The surface this nanobody covers is a patchwork of helices, short strand segments and loops, where hydrophobic side chains lie among charged groups and exposed backbone. It belongs to a Pseudomonadota protein annotated as an amino acid transporter.

Target sequence: MYWNIGQRSRSACFSACHFNRMSTQMAIPDLDAWKAWHPVELARRLNAVHLPWCVVGGWALDLWHGAQTREHGDLEFTILREDFGTFRQAFDDLAFYTAHAGVVEKLPENQNAPSGIMQFWGFDRADGSWRIDMMIEPGTVESWAYKRKPSFKRPRAEMVTKTNDGIPYLNPSAVLLFKARDRRPKDQQDFDKALPKLPAAERAWLKGCPDVLGIGGHWTTVTIPRHLQTWPIPLNTTDEATHATSNRQPVHCRRPAWRR

Starting nanobody: EVQLVESGGGVVQPGRSLRLSCAASGFTISYFSMHWVRQAPGKGLEWIGNINYQGNTNYNPSLKSLVTISRDDSTNTLYLQMNSLRAEDTAIYYCARAHFIKNTFDYWGKGTLVTVSS

In silico complex, binder last:
């Protein structure tokens, strides 16, 4: 599995197909047996963990949108390498497996994250299903680093934000950066919904990123043929206004705003 | 489609207890902060309290000893238990779902009327 590409198109769903052919032996769980947790279920289990982590991938976008916009086949989140042991202890009901180079292998109970391994699937033995895709991010508590070009950095505090209830998730512009190369239909849908809502500074940052700048622009240019790109819609606040009005009720039964 | 439907309102005598229900559909209530809000005749909105995704509750200090918020995840239902009802508890009672990001409620029920009268 390619970490830079795995963030966008090589997530557990696609890698599971490849791993399934490699794992026909009875000792490895069915690689397609995903019943991923919701991010809230993840946050409940990590409630006592006060170390850096964040939801990434398609779920990070939906947390940012404030609503689930599509089905998610997995739940991806990142941790720092030095914290692996603490996070593994927080999931003592899961058996962990390394996912590396198309191979899924059980990680022995007392073993730390092996050098060079960046991705770990959590298996729920009681339910017989995969719950989480736990990944190691490059960088530090202070600095987010782009794994495909580690010299390209931002302060981590700018790259991780939280829901009102405190669930940390990756900045949408970074999620889109990881999706920029290989488009699955869902990745293009994610891009189309997110790009118009990005603040102008974040759109500019994304356009200047290494992999986006070098792609030739089908994610970021208005000159791409319309049937391949539906997102040259004016990038304005209309989506915000449409989002707010979707809660309308009959006029005589007005809904009060939450106490301010 | 997200829906919130309150029930259990009606006329009740002072000093009695009443439990309101809010049936949720189209989403899992345990993933959201769920709130109760009321509006007495001729008054503004009054926040009663909430229950968050962890099951922790917070209450309006003026109502704290009189109300209890709970939920049943198996039936996707939010509850408001009200005790020692008084005439000033006469109101329309709403359940509401908090938005994950904005400081607002993105869905409301139609409300259920509670009338405390002898």
């Amino acid at each position: 599995m390619y970490w830079n590409i795995g963030q966008r198109s090589r997530s557990a769903c696609f890698s599971a197909c490849h791993f399934n052919r490699m794992s026909t032996q009875m000792a490895i769980p069915d690689l397609d047996a995903w019943k991923a947790w919701h991010p809230v279920e993840l946050a409940r289990r990590l409630n006592a963990v006060h170390l850096p982590w964040c939801v990434v991938g398609g779920w990070a976008l939906d947390l940012w949108h404030g609503a689930q916009t599509r089905e998610h086949g997995d739940l991806e989140f990142t941790i720092l390498r030095e914290d692996f042991g603490t996070f593994r202890q927080a999931f003592d009901d899961l058996a962990f497996y390394t996912a590396h180079a198309g191979v899924v292998e059980k990680l022995p109970e007392n073993q730390n994250a092996p050098s060079g391994i960046m991705q770990f699937w959590g298996f729920d033995r009681a339910d017989g299903s995969w719950r989480i895709d736990m990944m190691i991010e490059p960088g530090t508590v202070e600095s987010w680093a782009y794994k495909r070009k580690p010299s390209f950095k931002r302060p981590r505090a700018e790259m991780v934000t939280k829901t009102n209830d405190g669930i940390p998730y990756l900045n949408p512009s970074a999620v889109l950066l990881f999706k920029a190369r290989d488009r699955r239909p869902k990745d293009q849908q994610d891009f189309d919904k997110a790009l118009p809502k990005l603040p102008a500074a974040e759109r500019a940052w994304l356009k200047g990123c290494p992999d986006v700048l070098g792609i030739g622009g089908h994610w970021t240019t208005v000159t791409i043929p319309r049937h391949l790109q539906t997102w040259p819609i004016p990038l304005n606040t209309t989506d915000e206004a449409t989002h707010a009005t979707s809660n309308r009720q009959p006029v005589h039964c007005r809904r009060p705003a939450w106490r301010r | 489609e997200v829906q919130l439907v309150e029930s259990g309102g009606g006329v009740v005598q002072p000093g009695r207890s009443l439990r309101l229900s809010c049936a949720a559909s189209g989403f899992t209530i345990s993933y959201f902060s769920m709130h109760w809000v009321r509006q007495a005749p001729g008054k503004g909105l009054e926040w009663i309290g909430n229950i968050n995704y962890q099951g922790n509750t917070n209450y309006n200090p003026s109502l704290k000893s009189l109300v209890t918020i709970s939920r049943d995840d198996s039936t996707n239902t939010l509850y408001l238990q009200m005790n020692s009802l008084r005439a000033e508890d006469t109101a329309i009672y709403y359940c509401a779902r908090a938005h994950f990001i904005k400081n607002t409620f993105d869905y409301w029920g139609k409300g259920t009327l509670v009338t405390v009268s002898s």

All structures and binding outcomes here are computed, not measured. Residues are numbered sequentially along each chain, without an antibody scheme. Each design makes one replacement in the best binder so far, called the template, within its binding loops, CDR1 to CDR3.

## Design 1: Phe100Tyr

Does Phe100Tyr gain or lose affinity relative to the starting nanobody? It gains predicted affinity and becomes the template. This CDR3 residue keeps its packing against the target's Leu63 and Gly66 and its backbone hydrogen bonds to Asn164. With the added hydroxyl, the binder shifts and the residue also meets target Thr163.

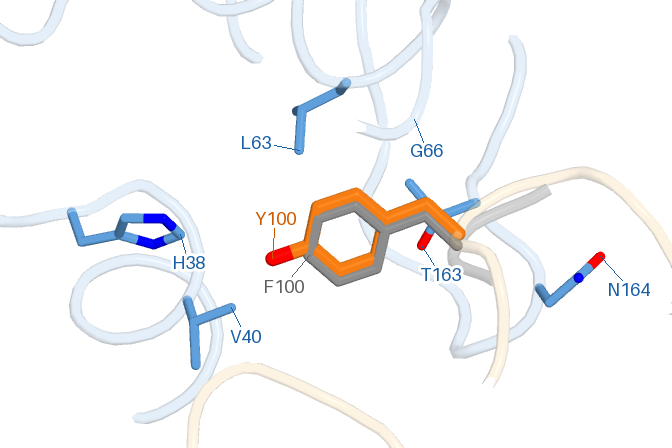
Phe100Tyr near target Leu63, Gly66, Thr163 and Asn164, with the old side chain gray, the new one orange and target residues blue. In every panel, a dashed line is a polar contact in that particular model; the description keeps to bonds found in a majority of the models.

## Design 2: Ile101Leu

If we introduce Ile101Leu, should we expect improvement? No, expect a steep decline. In the template, this CDR3 isoleucine rests against the target's Trp64, Thr163 and Tyr169; with leucine, the binder cannot be placed reliably. The two side chains are equal in size, so the site may need branching close to the backbone, at the beta carbon.

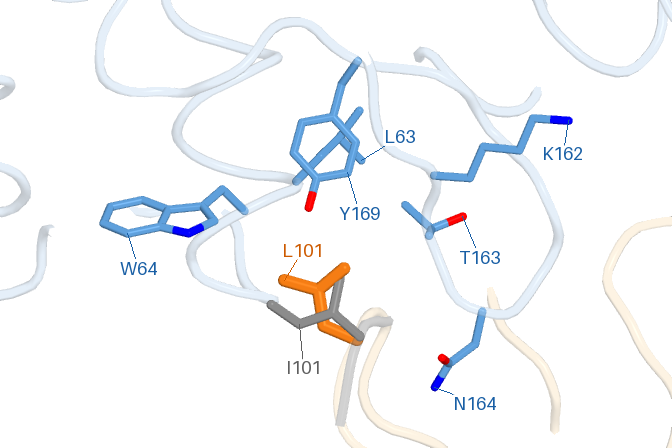
Ile101Leu beside target Trp64, Thr163 and Tyr169.

## Design 3: Ile101Val

Would Ile101Val compromise the binder's hold? Unlikely: the predicted hold tightens, and this becomes the template. Valine touches the same three target residues, while a shift brings binder His99 against target Gly66. It keeps the beta branch that leucine lacks, and being smaller than isoleucine may help the loop settle.

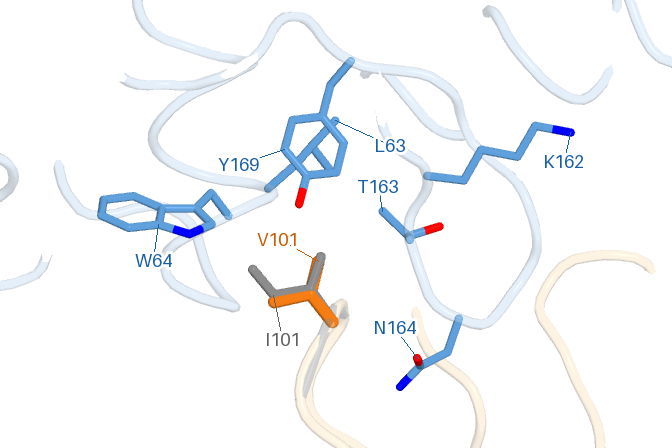
Ile101Val near target Trp64, Thr163 and Tyr169, with the old binder overlaid on the new pose.

## Design 4: Thr104Phe

Is Thr104Phe affinity-enhancing, affinity-reducing or neutral? It is predicted to reduce affinity. The CDR3 threonine has no consistent partner, whereas phenylalanine reaches target Arg254, and the shifted binder adds packing on target Asn47 and Trp258. These extra contacts do not explain the decline.

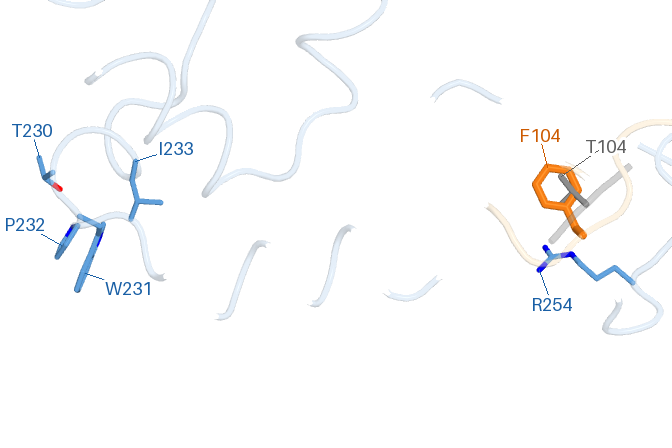
Thr104Phe near target Trp231, Pro232 and Arg254.

## Design 5: Gln54Leu

Does affinity rise or fall with Gln54Leu? Predicted affinity rises, so leucine joins Tyr100 and Val101 in the template. This CDR2 position trades a hydrogen bond to target Asn47 for packing against both Asn47 and Arg44. Polar residues offer carbon surface too, and covering arginine's long stem may be worth more than a hydrogen bond that water can replace.

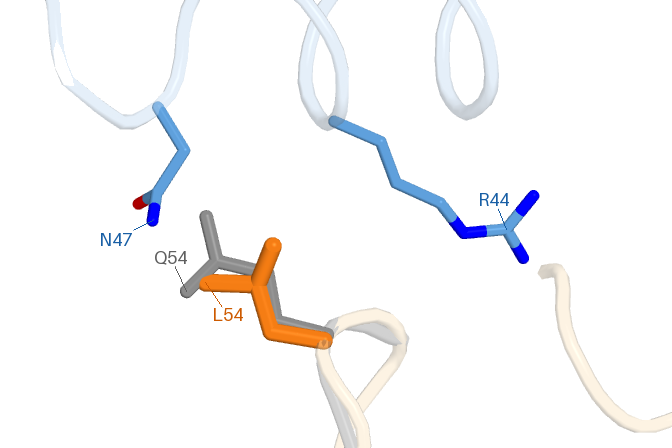
Gln54Leu beside target Arg44 and Asn47, with the old binder overlaid on the new pose.

## Design 6: Phe32Tyr

Should we expect Phe32Tyr to improve the binder? No, expect no meaningful change; the template stays. In CDR1, phenylalanine only grazes target Gly66, while tyrosine lies against Ala67 and hydrogen-bonds to the backbone of Gln68. Binder Tyr100 gains contacts too, but His99 loses its backbone bond to target Asn164, so gains and losses may cancel.

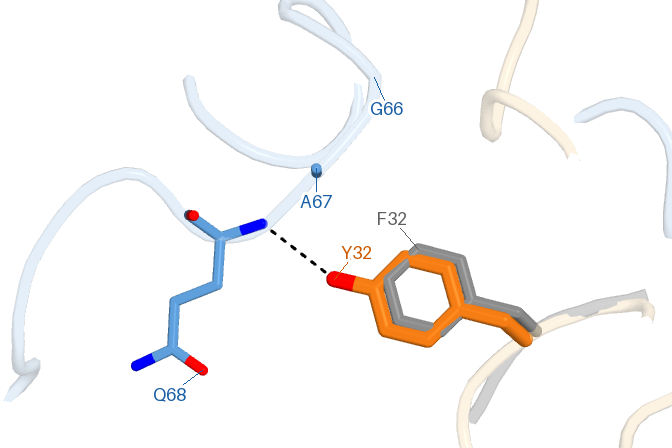
Phe32Tyr beside target Gly66, Ala67 and Gln68.

## Design 7: Tyr100Phe

Is Tyr100Phe likely to loosen the binder's grip? Yes, the predicted grip weakens. Phenylalanine still meets the target's Leu63, Gly66 and Thr163, and even adds a backbone hydrogen bond to Asn164. The hydroxyl is thus favored in two backgrounds, though the contacts do not show why.

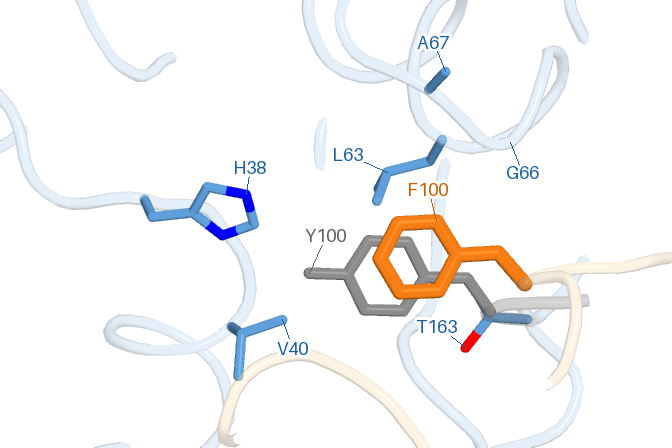
Tyr100Phe near target Leu63, Gly66 and Thr163.

## Design 8: Tyr53Arg

How should we classify the effect of Tyr53Arg on affinity? As a large predicted reduction. This CDR2 tyrosine lies across the target's Val40, Ala43, Arg44, Asp165 and Ile167, whereas arginine yields no trustworthy bound arrangement. A flexible, positive side chain probably suits this partly hydrophobic patch poorly, especially beside target Arg44.

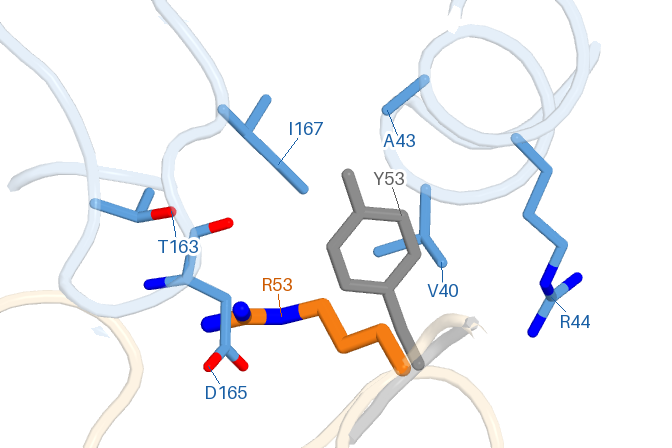
Tyr53Arg overlaid on the template's pose, near target Val40, Arg44 and Asp165.

## Design 9: Tyr31Ile

Does Tyr31Ile gain or lose affinity? It is predicted to lose a great deal. The CDR1 tyrosine contacts the target's His38, Val40 and Glu41, and hydrogen-bonds to that glutamate. With isoleucine the binder's placement becomes uncertain, plausibly because both the flat ring and its hydroxyl are gone.

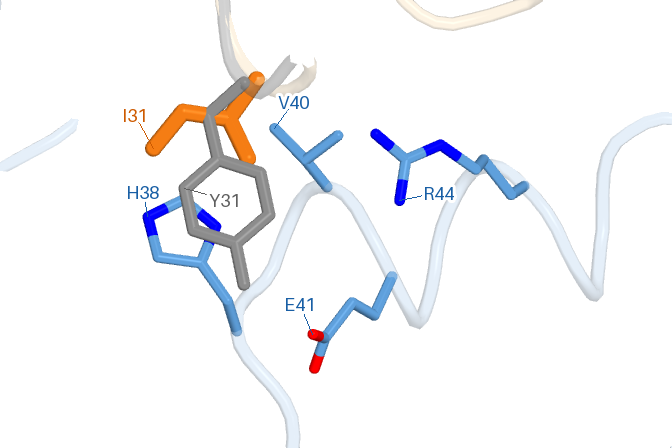
Tyr31Ile overlaid on the template's pose, near target His38, Val40 and Glu41.

## Design 10: His99Gly

Would His99Gly give a better binder? No, expect a much worse one. This CDR3 histidine hydrogen-bonds to the backbone of target His65, leans on Gly66 and bonds through its own backbone to Asn164. Glycine merely brushes Asn164 and, despite new contacts elsewhere, binder Val101 leaves target Trp64 and Thr163. Histidine may therefore help position the loop.

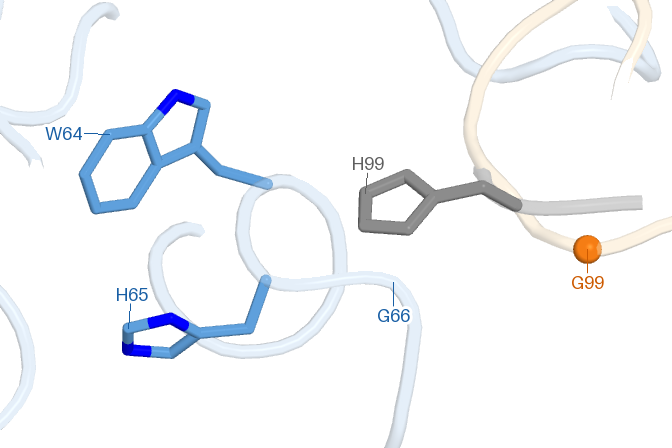
His99Gly beside target Trp64, His65 and Gly66.

## Design 11: His99Asn

Would His99Asn weaken the hold on the target? Yes, a weaker hold is predicted. Asparagine preserves the backbone bond to target Asn164 but gives up His65 and Gly66. Although polar, it may be too short to stand in for histidine.

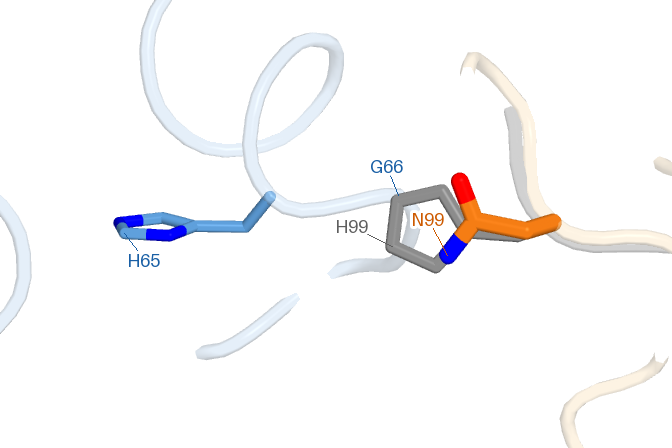
His99Asn near target His65 and Gly66, with the old binder overlaid on the new pose.

## Design 12: Tyr53Gln

Does Tyr53Gln enhance affinity, reduce it or leave it alone? It reduces predicted affinity. Glutamine retains target Val40, Asp165 and the backbone bond to Arg44, but loses packing on Ala43, Arg44 and Ile167. Binder Leu54 also parts from target Asn47. A slim polar chain apparently cannot cover what the ring does.

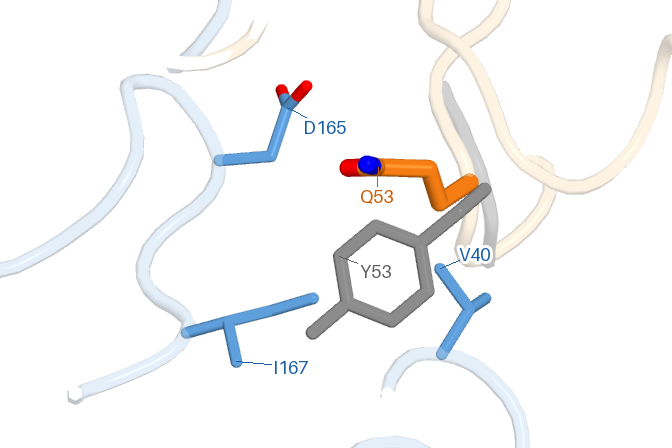
Tyr53Gln near target Val40, Asp165 and Ile167, with the old binder overlaid on the new pose.

## Design 13: Tyr100Thr

Is affinity gained or lost with Tyr100Thr? The prediction is a large loss. Threonine maintains contact with the target's Gly66, Thr163 and Asn164, but swaps packing on Leu63 for a hydrogen bond to its backbone. That bond seems a poor substitute for an aromatic ring.

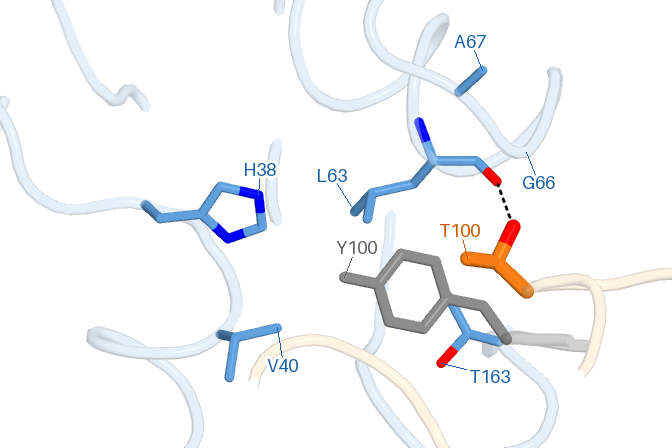
Tyr100Thr near target Leu63, Gly66 and Thr163.

## Design 14: Tyr53Thr

If we make Tyr53Thr, should the binder improve? No, a decline is expected. Threonine adds hydrogen bonds to target Asp165 but, like glutamine, loses packing on Ala43, Arg44 and Ile167. Binder Ser30 also drops a bond to target Arg44, and binder Leu54 leaves target Asn47. Broad coverage again appears to matter most.

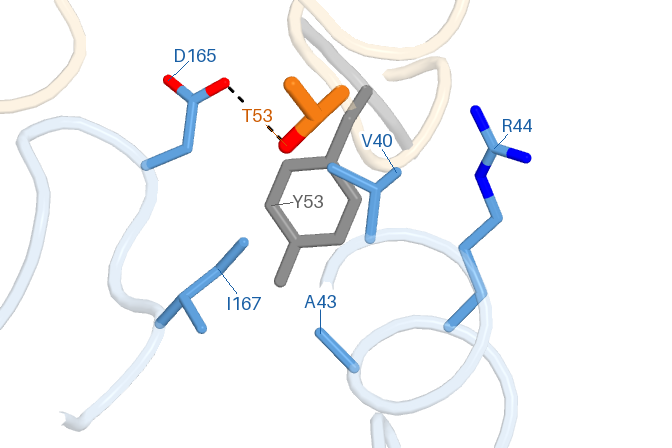
Tyr53Thr near target Val40, Arg44, Asp165 and Ile167.

## Design 15: Tyr100Ser

Is Tyr100Ser likely to compromise binding? Yes, predicted binding suffers severely. Serine keeps target Thr163 and the backbone pairing with Asn164, but loses Leu63 and Gly66. New contacts elsewhere with target Trp258 do not compensate. Since phenylalanine costs less than serine or threonine, the ring probably supplies much of this position's value.

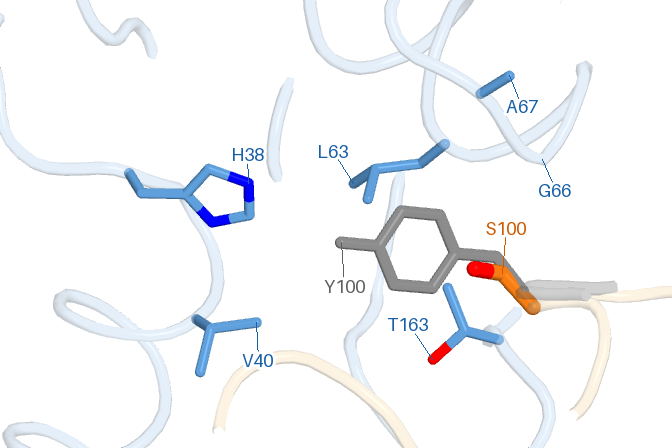
Tyr100Ser near target Leu63, Gly66 and Thr163.

## Design 16: His99Phe

Is His99Phe enhancing, reducing or neutral for affinity? It sharply reduces predicted affinity. Phenylalanine sits against target Gly66 and Ala67 but forfeits the hydrogen bonds to His65 and Asn164, and added contacts from binder Tyr100 do not rescue it. Of the replacements here, only asparagine keeps the Asn164 bond and it suffers least, suggesting that this bond matters.

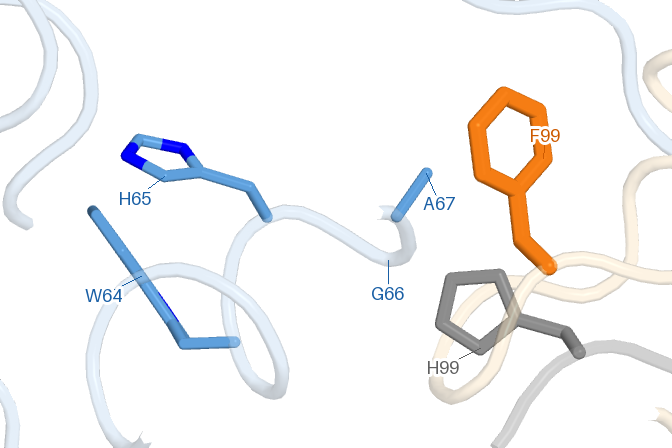
His99Phe beside target His65, Gly66 and Ala67.

## What this target wants

The best design is Phe100Tyr/Ile101Val/Gln54Leu, predicted to bind far better than the start.

Final sequence: EVQLVESGGGVVQPGRSLRLSCAASGFTISYFSMHWVRQAPGKGLEWIGNINYLGNTNYNPSLKSLVTISRDDSTNTLYLQMNSLRAEDTAIYYCARAHYVKNTFDYWGKGTLVTVSS

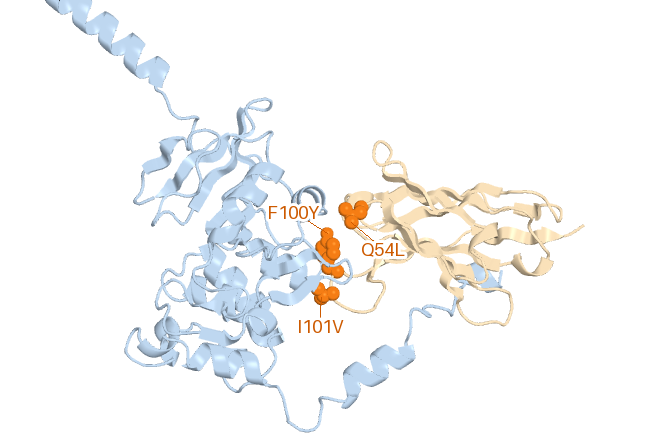
The final complex, with the target pale blue, the binder pale orange and the side chains of Phe100Tyr/Ile101Val/Gln54Leu as orange spheres.

Along the target helix carrying Val40 and Arg44, the predictions favor broad packing from the binder: tyrosines at 31 and 53 and leucine at 54, with Ser30 hydrogen-bonding alongside. In CDR3 they favor histidine at 99 to reach the target's backbone, tyrosine at 100 against target Leu63, and small, beta-branched valine at 101 against target Trp64 and Tyr169. That loop's own backbone bonds to target Asn164.

They disfavor removing the rings at binder positions 31, 53 and 100, exchanging His99 for glycine, asparagine or phenylalanine, and placing leucine at 101 or phenylalanine at 104. Extra contacts alone are a poor guide here: the favored replacements keep a residue's existing partners and adjust how it fits against them.